Notes on a minibinder for a GNAT family N-acetyltransferase

The target was a GNAT family N-acetyltransferase from Kiloniella, possibly one domain of a longer protein. Enzymes of this family move an acetyl group from acetyl-coenzyme A onto an amine of another molecule. Every structure and every outcome described here was computed; nothing was measured in a laboratory.

Target sequence: MSIQTGRTAILVPMTEADYPVWRERGIKAYAEDKAQSGYSLENAQKLSEESYTTSLPKGVNTPDNYIFTILNASEQPVGALWFAAKEDYGKKTAFIYDIEINLAERGKGLGKATMLALEAEIKKLGINRIGLHVFAFNKTAHALYASLGYKSTDITMEKII

The binder was a small helical protein of 83 residues. Each step tried one replacement on the working design, meaning the best design so far.

Starting binder sequence: SEEVIEELLEALASAKDQYEVIMRIFSFVKENVEKGDEKEREIFEGSWDDFVDKILGGDFEEDFSIDELIELFTNILRKHLNQ

Predicted structure:
């Protein structure tokens, strides 16, 4: 019996040529999340663009930001990921901003392989703490990361009066 | 076997949201891995890995319904059971 859990995910630095397409896609996706959390579509788009501009002022060369293209074993691009190395009061964290597997490549074992490869990259930086943000409406992502051992550190709440 | 599927569906019957569905699937998988032999471990771990793989790559923005999650995992598990 063959199990597909051993698939390979290779992380290579994203090229300057691929970055603009990835950035445009990421801005749109993040804007959709912000709109779903309560912003107007116009404001969500503006805030998303501002977030990318602020976070990645030098693109793929932005210090402490690691933007990878994910390759399969045949070295075909199958996704992308982005994390930033952050330090606050001596506490180093790799904060994941984006993990994407192309729709056609899902269900082939790449998700697990990508998470293992990501952890290996983070360990190379001397970091053993991984953080991320989940929108409250995204109960699927919340449960997924909880099952992977993630635990909430903070919850931001609001009330409209 | 459809008996395993029926046990799964019973475990999921009262889930109130996507969080509870996924956590109950996870618990179901862990229980069967712990109680089963090597073949059962491979079936349930493989099913969980495939399920995560479908969801993790979904941009985190995609909102699955309770029924969609149940159907997705059920179909994955059936595939592994029939191997």
């Amino acid at each position: 019996m063959s199990i597909q859990t051993g698939r390979t995910a290779i992380l290579v630095p994203m090229t300057e040529a691929d970055y603009p397409v990835w950035r445009e896609r990421g801005i749109k996706a993040y804007a959709e999340d912000k709109a779903q959390s309560g912003y107007s579509l116009e404001n969500a788009q503006k805030l998303s663009e501002e977030s990318y501009t602020t976070s990645l002022p030098k693109g793929v060369n932005t210090p402490d930001n690691y933007i990878f293209t994910i390759l399969n074993a045949s070295e075909q691009p199958v996704g992308a990921l982005w994390f930033a190395a952050k330090e606050d009061y001596g506490k180093k964290t790799a904060f994941i901003y984006d993990i994407e597997i192309n729709l056609a490549e899902r269900g082939k074992g790449l998700g697990k392989a990508t998470m293992l490869a990501l952890e290996a990259e983070i360990k190379k930086l001397g970091i053993n703490r991984i953080g991320l943000h989940v929108f409250a409406f995204n109960k699927t992502a919340h449960a997924l990361y909880a099952s992977l051992g993630y635990k909430s550190t903070d919850i931001t709440m609001e009330k409209i009066i | 076997s459809e008996e395993v599927i029926e046990e799964l569906l019973e475990a999921l019957a009262s889930a109130k949201d996507q969080y509870e569905v996924i956590m109950r699937i996870f618990s179901f998988v862990k229980e069967n891995v712990e109680k089963g032999d090597e073949k059962e471990r491979e079936i349930f771990e493989g099913s969980w890995d495939d399920f995560v793989d479908k969801i993790l790559g979904g941009d985190f923005e995609e909102d699955f319904s309770i029924d969609e999650l149940i159907e997705l995992f059920t179909n994955i598990l059936r595939k592994h059971l029939n191997q």

The site had two main parts. One was the glycine-rich stretch of the target from Arg106 to Lys112, which offers exposed backbone and several positive charges. The other was the target helix from Lys139 to Ser147, with a greasier face around Ala143 and Leu144. The binder's second helix lay along the target helix, and its third helix reached both parts. A binder loop after the third helix came near the acidic target residues Glu32 and Asp33.

The first step was Gly46Asn, early in the binder's third helix, where Gly46 had no lasting contact with the target. The replacement was predicted to be harmless, no better and no worse, and the working design stayed as it was. Asn46 found no lasting contact either, which probably explains why so little changed.

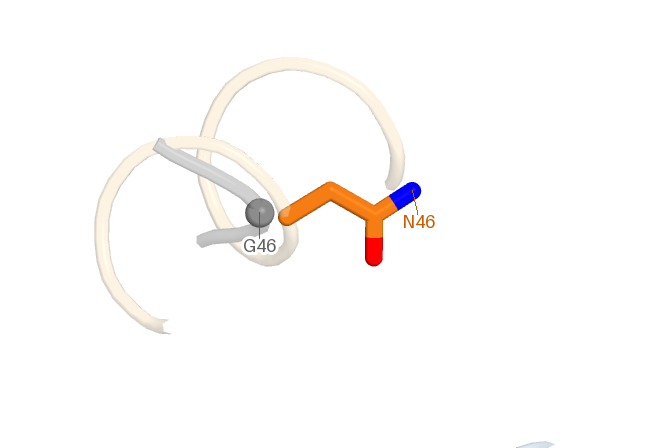
Close-up of Gly46Asn, with the old side chain in gray and the new one in orange; no target residue, which would be blue, is close enough to be drawn. The close-ups each come from a single predicted structure, whose polar contacts are dashed; a bond that most other predictions lack is treated as absent in the text.

Next came Glu42Gln, near the start of the same helix. Glu42 made no steady contact with the target. Predicted affinity held level, and the replacement was not carried forward. Gln42 made no steady contact either, so losing the negative charge here seemed to matter little.

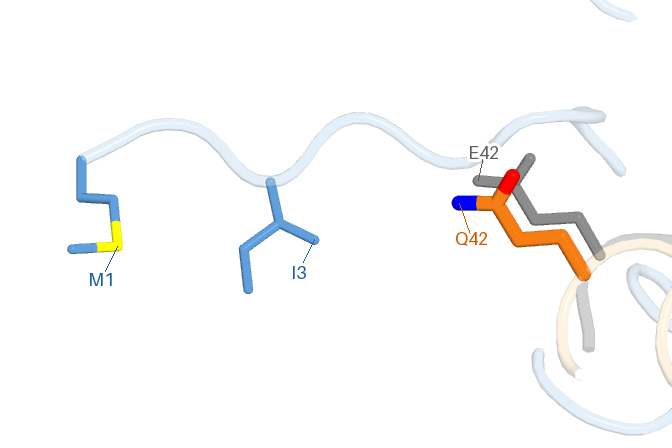
Close-up of Glu42Gln, with target residues Met1 and Ile3.

The following step was Tyr19Leu in the second helix. Tyr19 rested against His142 and Ala143 of the target. Predicted affinity fell, and Tyr19 was kept. The model gave no reliable placement for the Leu19 variant, so its contacts could not be compared. The loss may reflect the missing aromatic ring, which had covered His142.

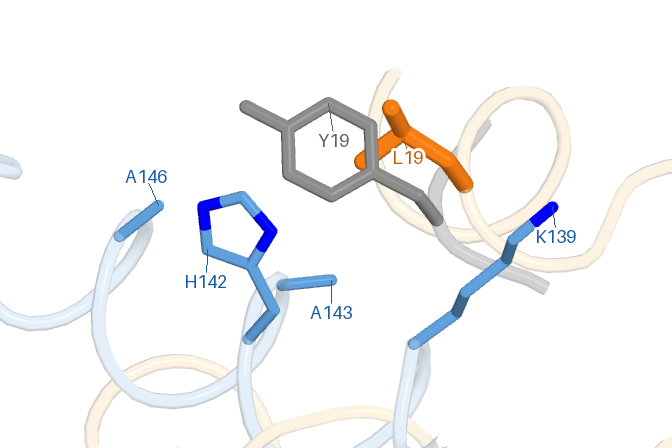
Close-up of Tyr19Leu, the variant laid onto the earlier design's pose, with target residues Lys139, His142, Ala143 and Ala146.

Position 42 was then revisited with Glu42Lys, starting again from a glutamate without steady contacts. This brought a large predicted loss, and the working design was unchanged. The complex could not be modelled with confidence. Since neutral glutamine had been tolerated, the likely trouble was the new positive charge, facing a target surface already rich in lysine and arginine.

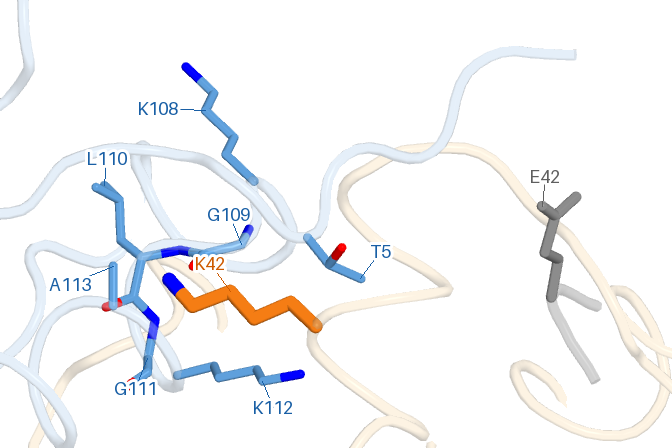
Close-up of Glu42Lys, the variant laid onto the earlier design's pose, with target residues including Thr5, Lys108, Gly109, Leu110 and Lys112.

Glu61Ile addressed the loop after the third helix. Glu61 sat against Asp33, with its negative charge uncomfortably close to those of Glu32 and Asp33. The replacement was predicted to be harmless and was not adopted. Ile61 made only slight contact with Ala29, Asp33 and Asn138. Perhaps the relief from like charges was offset by how little the new side chain gained.

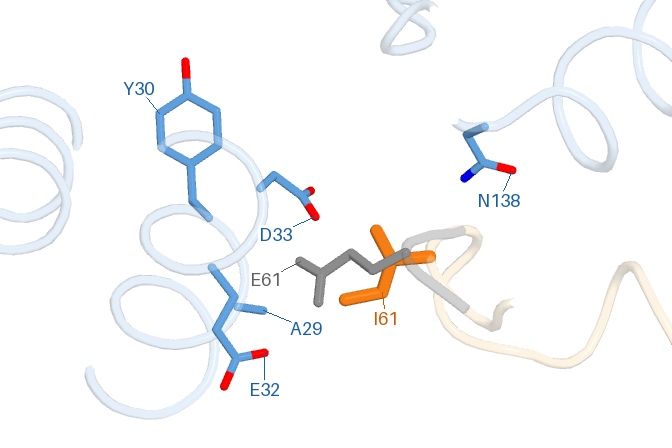
Close-up of Glu61Ile, with target residues Ala29, Tyr30, Glu32, Asp33 and Asn138.

Gly57Glu came next, near the end of the third helix, where the backbone of Gly57 hydrogen-bonded to Arg106. No clear change in predicted affinity followed, so Gly57 remained. The modelled pose shifted. The Glu57 side chain sat against Arg106 and Gly111 and hydrogen-bonded to the backbone of Gly107, Gly109, Leu110 and Gly111. Meanwhile the side chain of the binder's Asp53 lost its bonds to the backbone of Gly107 and Lys108 and gained one to that of Lys112. The new acid seems to have partly taken over work that Asp53 was already doing.

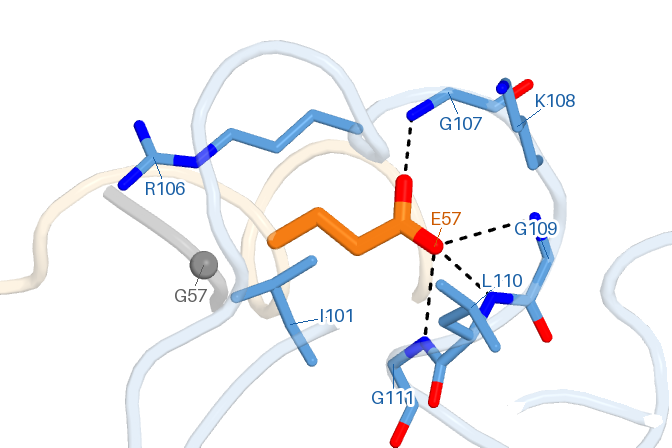
Close-up of Gly57Glu, with target residues Ile101, Arg106, Gly107, Lys108, Gly109, Leu110 and Gly111.

Glu61Phe returned to the loop, again removing the glutamate that sat near Glu32 and Asp33. It too was predicted to be harmless, and the working design stood. Phe61 made no steady contact with the target, so its large ring apparently earned nothing there.

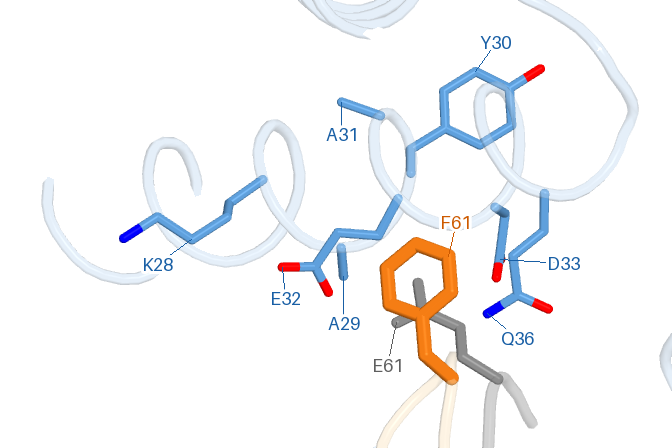
Close-up of Glu61Phe, with target residues including Lys28, Ala29, Tyr30, Glu32 and Asp33.

In Met23Ser, the residue being replaced lay in the second helix, with its side chain against Ala143. A large predicted loss resulted, and Met23 was kept. No trustworthy pose emerged for Ser23. A short, polar side chain is a poor substitute for a long, greasy one against alanine, which is the probable reason.

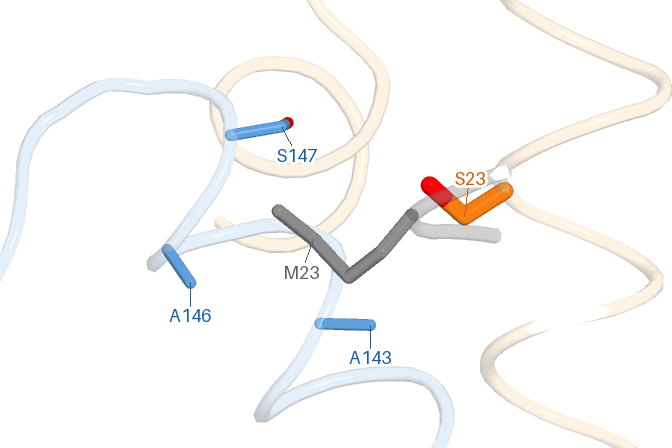
Close-up of Met23Ser, the variant laid onto the earlier design's pose, with target residues Ala143, Ala146 and Ser147.

Asp17Glu was a subtler change, just before the second helix. Asp17 lay against Lys139 and formed a salt bridge with it. Predicted affinity fell sharply, and Asp17 stayed. The modelling did not settle on a dependable arrangement. Both residues carry the same negative charge, so the extra length of glutamate is the likelier culprit, though the contacts cannot confirm it.

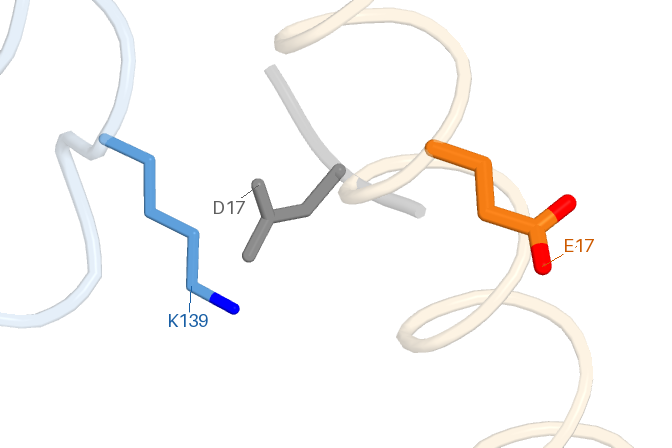
Close-up of Asp17Glu, the variant laid onto the earlier design's pose, with target residue Lys139.

Phe26Leu was tried further along the second helix, where Phe26 rested on Ser147. The replacement was predicted to be harmful, and the working design kept its phenylalanine. The placement of the Leu26 variant was uncertain. Leucine is smaller and lacks the flat ring, so it may have covered this end of the target helix less well.

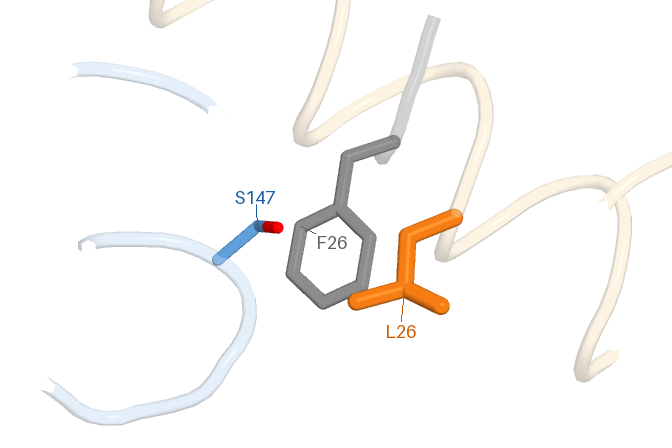
Close-up of Phe26Leu, with target residue Ser147.

Glu61Gly was the next replacement in the loop, taking away the same glutamate near Asp33. This time there was a large predicted loss, and Glu61 remained. The variant had no reliable pose. Lost target contact is a weak explanation, because Phe61 had made none and was tolerated; the added flexibility of glycine may have loosened the loop.

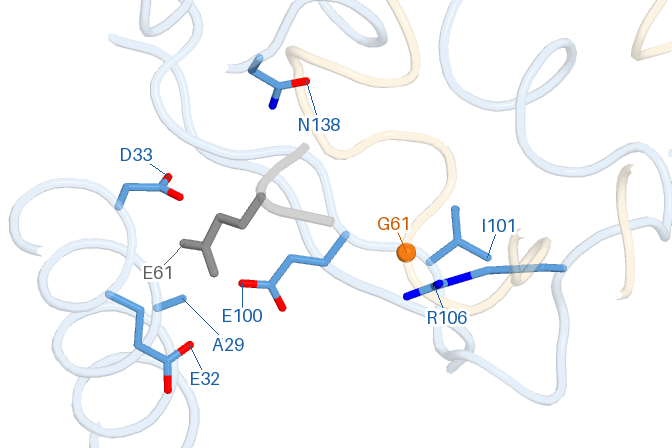
Close-up of Glu61Gly, the variant laid onto the earlier design's pose, with target residues including Ala29, Glu32, Asp33, Arg106 and Asn138.

Asp53Leu went to the middle of the third helix. The Asp53 side chain hydrogen-bonded to the target backbone from Gly107 through Gly111 and lay close against Gly107, Gly109 and Leu110. Predicted affinity dropped steeply, and Asp53 was retained. The Leu53 complex was not modelled confidently. Leucine cannot make side-chain hydrogen bonds, which probably left that stretch of backbone unsatisfied.

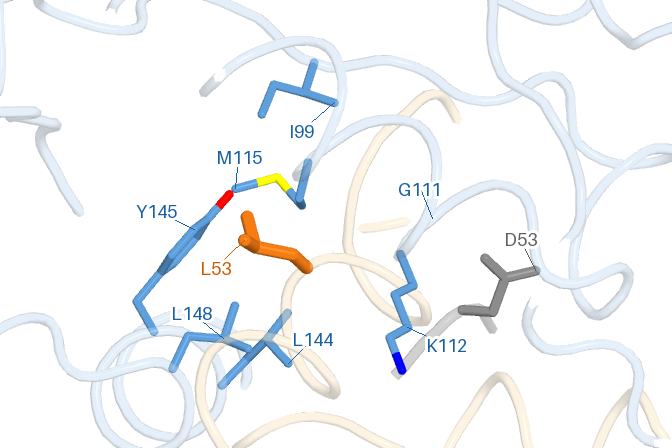
Close-up of Asp53Leu, the variant laid onto the earlier design's pose, with target residues including Ile99, Gly111, Met115, Leu144 and Tyr145.

Ile55Gln followed, also in the third helix, where Ile55 sat against Thr140. It was predicted to be strongly harmful, and Ile55 was kept. Again the model offered no firm pose. Swapping a greasy side chain for a polar one likely cost favorable burial beside the target helix.

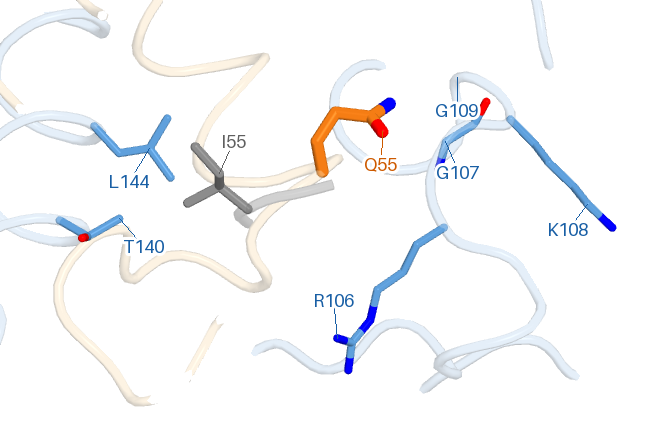
Close-up of Ile55Gln, the variant laid onto the earlier design's pose, with target residues including Arg106, Gly107, Thr140 and Leu144.

Lys54Tyr was made next door, where Lys54 touched Gly107. Predicted affinity rose, and Tyr54 entered the working design. The new side chain lay against both Arg106 and Gly107. A broad aromatic ring probably suits this surface better than a second positive charge beside Arg106.

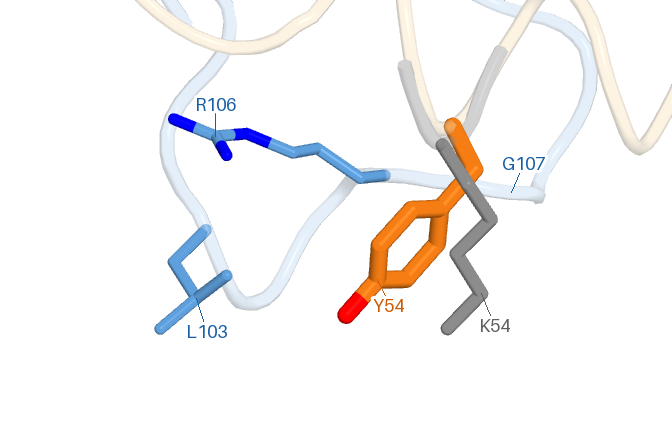
Close-up of Lys54Tyr, with target residues Leu103, Arg106 and Gly107.

Gly46Asn was then tried again, now on the design carrying Tyr54. Gly46 still had no lasting target contact. This time the predicted gain was large, and Asn46 was carried forward. It now sat against Arg7 of the target, and the pose shifted. The binder's Asp50 came to rest on Gly107 and its side chain hydrogen-bonded to the backbone of Gly109, while Asp53 reached Arg106. In exchange, Trp48 left Ser147, and the backbone of Gly57 lost its hydrogen bonds with Ile101 and Arg106. The gain probably owed as much to the new pose as to Asn46 itself.

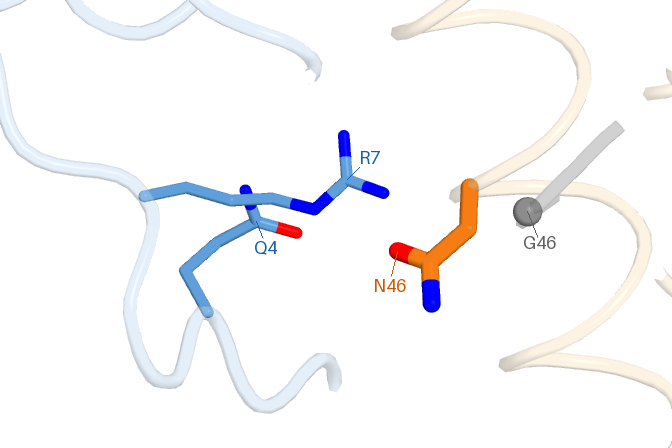
Close-up of Gly46Asn on the design with Tyr54, with target residues Gln4 and Arg7.

Asn46Tyr tested the same position, replacing the asparagine that touched Arg7. A large predicted loss followed, and Asn46 stayed. Yet Tyr46 still met Arg7, and also touched and hydrogen-bonded to Gln4. Trp48 regained Ser147, but the binder's Glu62 lost a salt bridge with Arg106. That lost charge pairing may have contributed, though the contacts do not fully explain so large a fall.

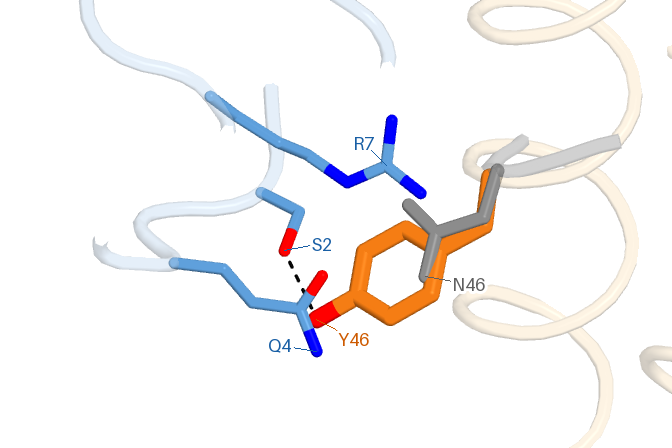
Close-up of Asn46Tyr, with target residues Ser2, Gln4 and Arg7.

Leu56Ile was a change of shape more than of chemistry. Leu56, in the third helix, nestled among Ile99, Met115, Leu144 and Tyr145. Predicted affinity rose, and Ile56 joined the working design. It kept Ile99, Met115 and Leu144, added Gly111, and its backbone hydrogen-bonded to Tyr145. Nearby, the binder's Gln18 met Thr140 and Trp48 met Leu144. The two side chains are equally greasy, so the differently branched shape probably fitted this pocket better.

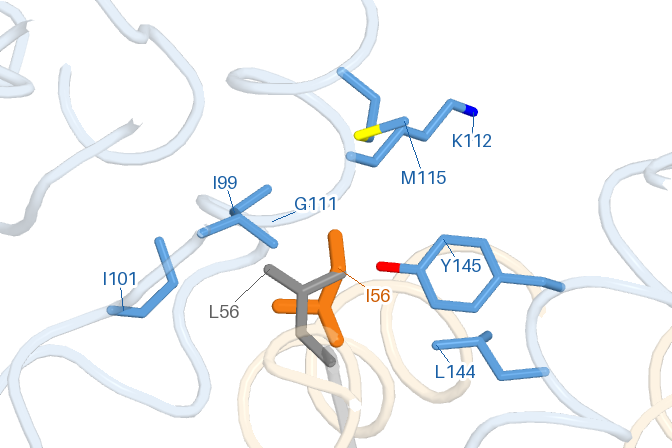
Close-up of Leu56Ile, with target residues including Ile99, Gly111, Met115, Leu144 and Tyr145.

Tyr54Ile challenged the tyrosine that rested on Arg106 and Gly107. The result was a large predicted loss, and Tyr54 was kept. Ile54 still touched the same two residues. Elsewhere, Trp48 reached Ser147 and the Gly57 backbone bonded to Arg106, but Gln18 lost Thr140, Ile56 lost Gly111 and Met115, and the binder's Asp59 came near the like-charged Asp98. Loss of the aromatic ring is a plausible cause, since merely touching the same residues was not enough.

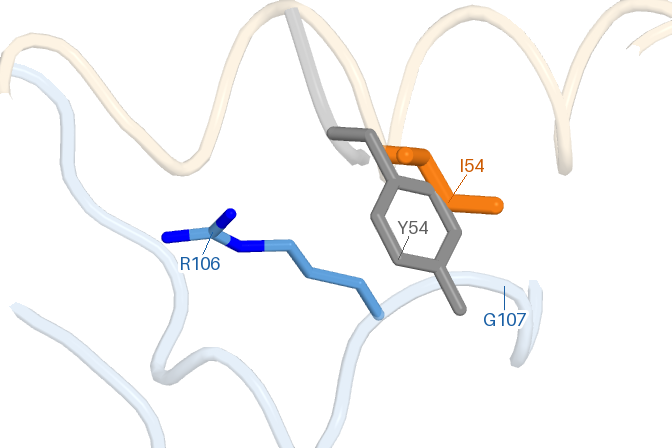
Close-up of Tyr54Ile, with target residues Arg106 and Gly107.

The best design overall was therefore the one carrying Gly46Asn, Lys54Tyr and Leu56Ile, with a large predicted gain over the start.

Final binder sequence: SEEVIEELLEALASAKDQYEVIMRIFSFVKENVEKGDEKEREIFENSWDDFVDYIIGGDFEEDFSIDELIELFTNILRKHLNQ

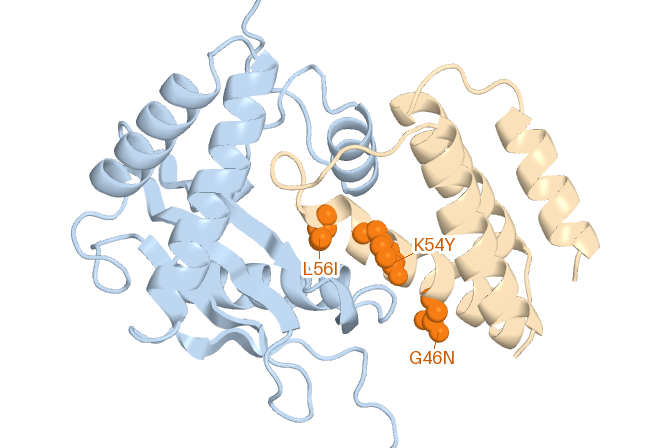
The whole final complex, with the target in pale blue, the binder in pale orange, and the side chains that differ from the start shown as orange spheres.

Taken together, the predictions favor a binder that treats the two parts of this site differently. Against the target's glycine-rich stretch, they favor an acid at position 53, whose side chain can hydrogen-bond to the exposed backbone; leucine there fared badly. Beside it, position 54 favors an aromatic side chain over Arg106 and Gly107, since both lysine and isoleucine did less well than tyrosine.

Along the target helix, the predictions favor keeping Tyr19, Met23, Phe26 and Ile55, because every smaller or more polar substitute tried there was harmful. Position 56 favors a greasy side chain, with isoleucine ahead of leucine. Position 17 favors aspartate facing Lys139, and even glutamate was a poor stand-in.

Position 46 carries the most doubt. Asparagine was neutral on the starting design but strongly helpful once Tyr54 was present, so its value seems to depend on its surroundings, and a bulky tyrosine there was harmful. Position 42 tolerated a neutral side chain but not a positive one, which argues against adding positive charge near this basic surface. At position 61, isoleucine and phenylalanine were tolerated and glycine was not. Those tests predate the final pose, however, in which Glu61 forms a salt bridge with Arg106, so keeping the glutamate is the cautious choice.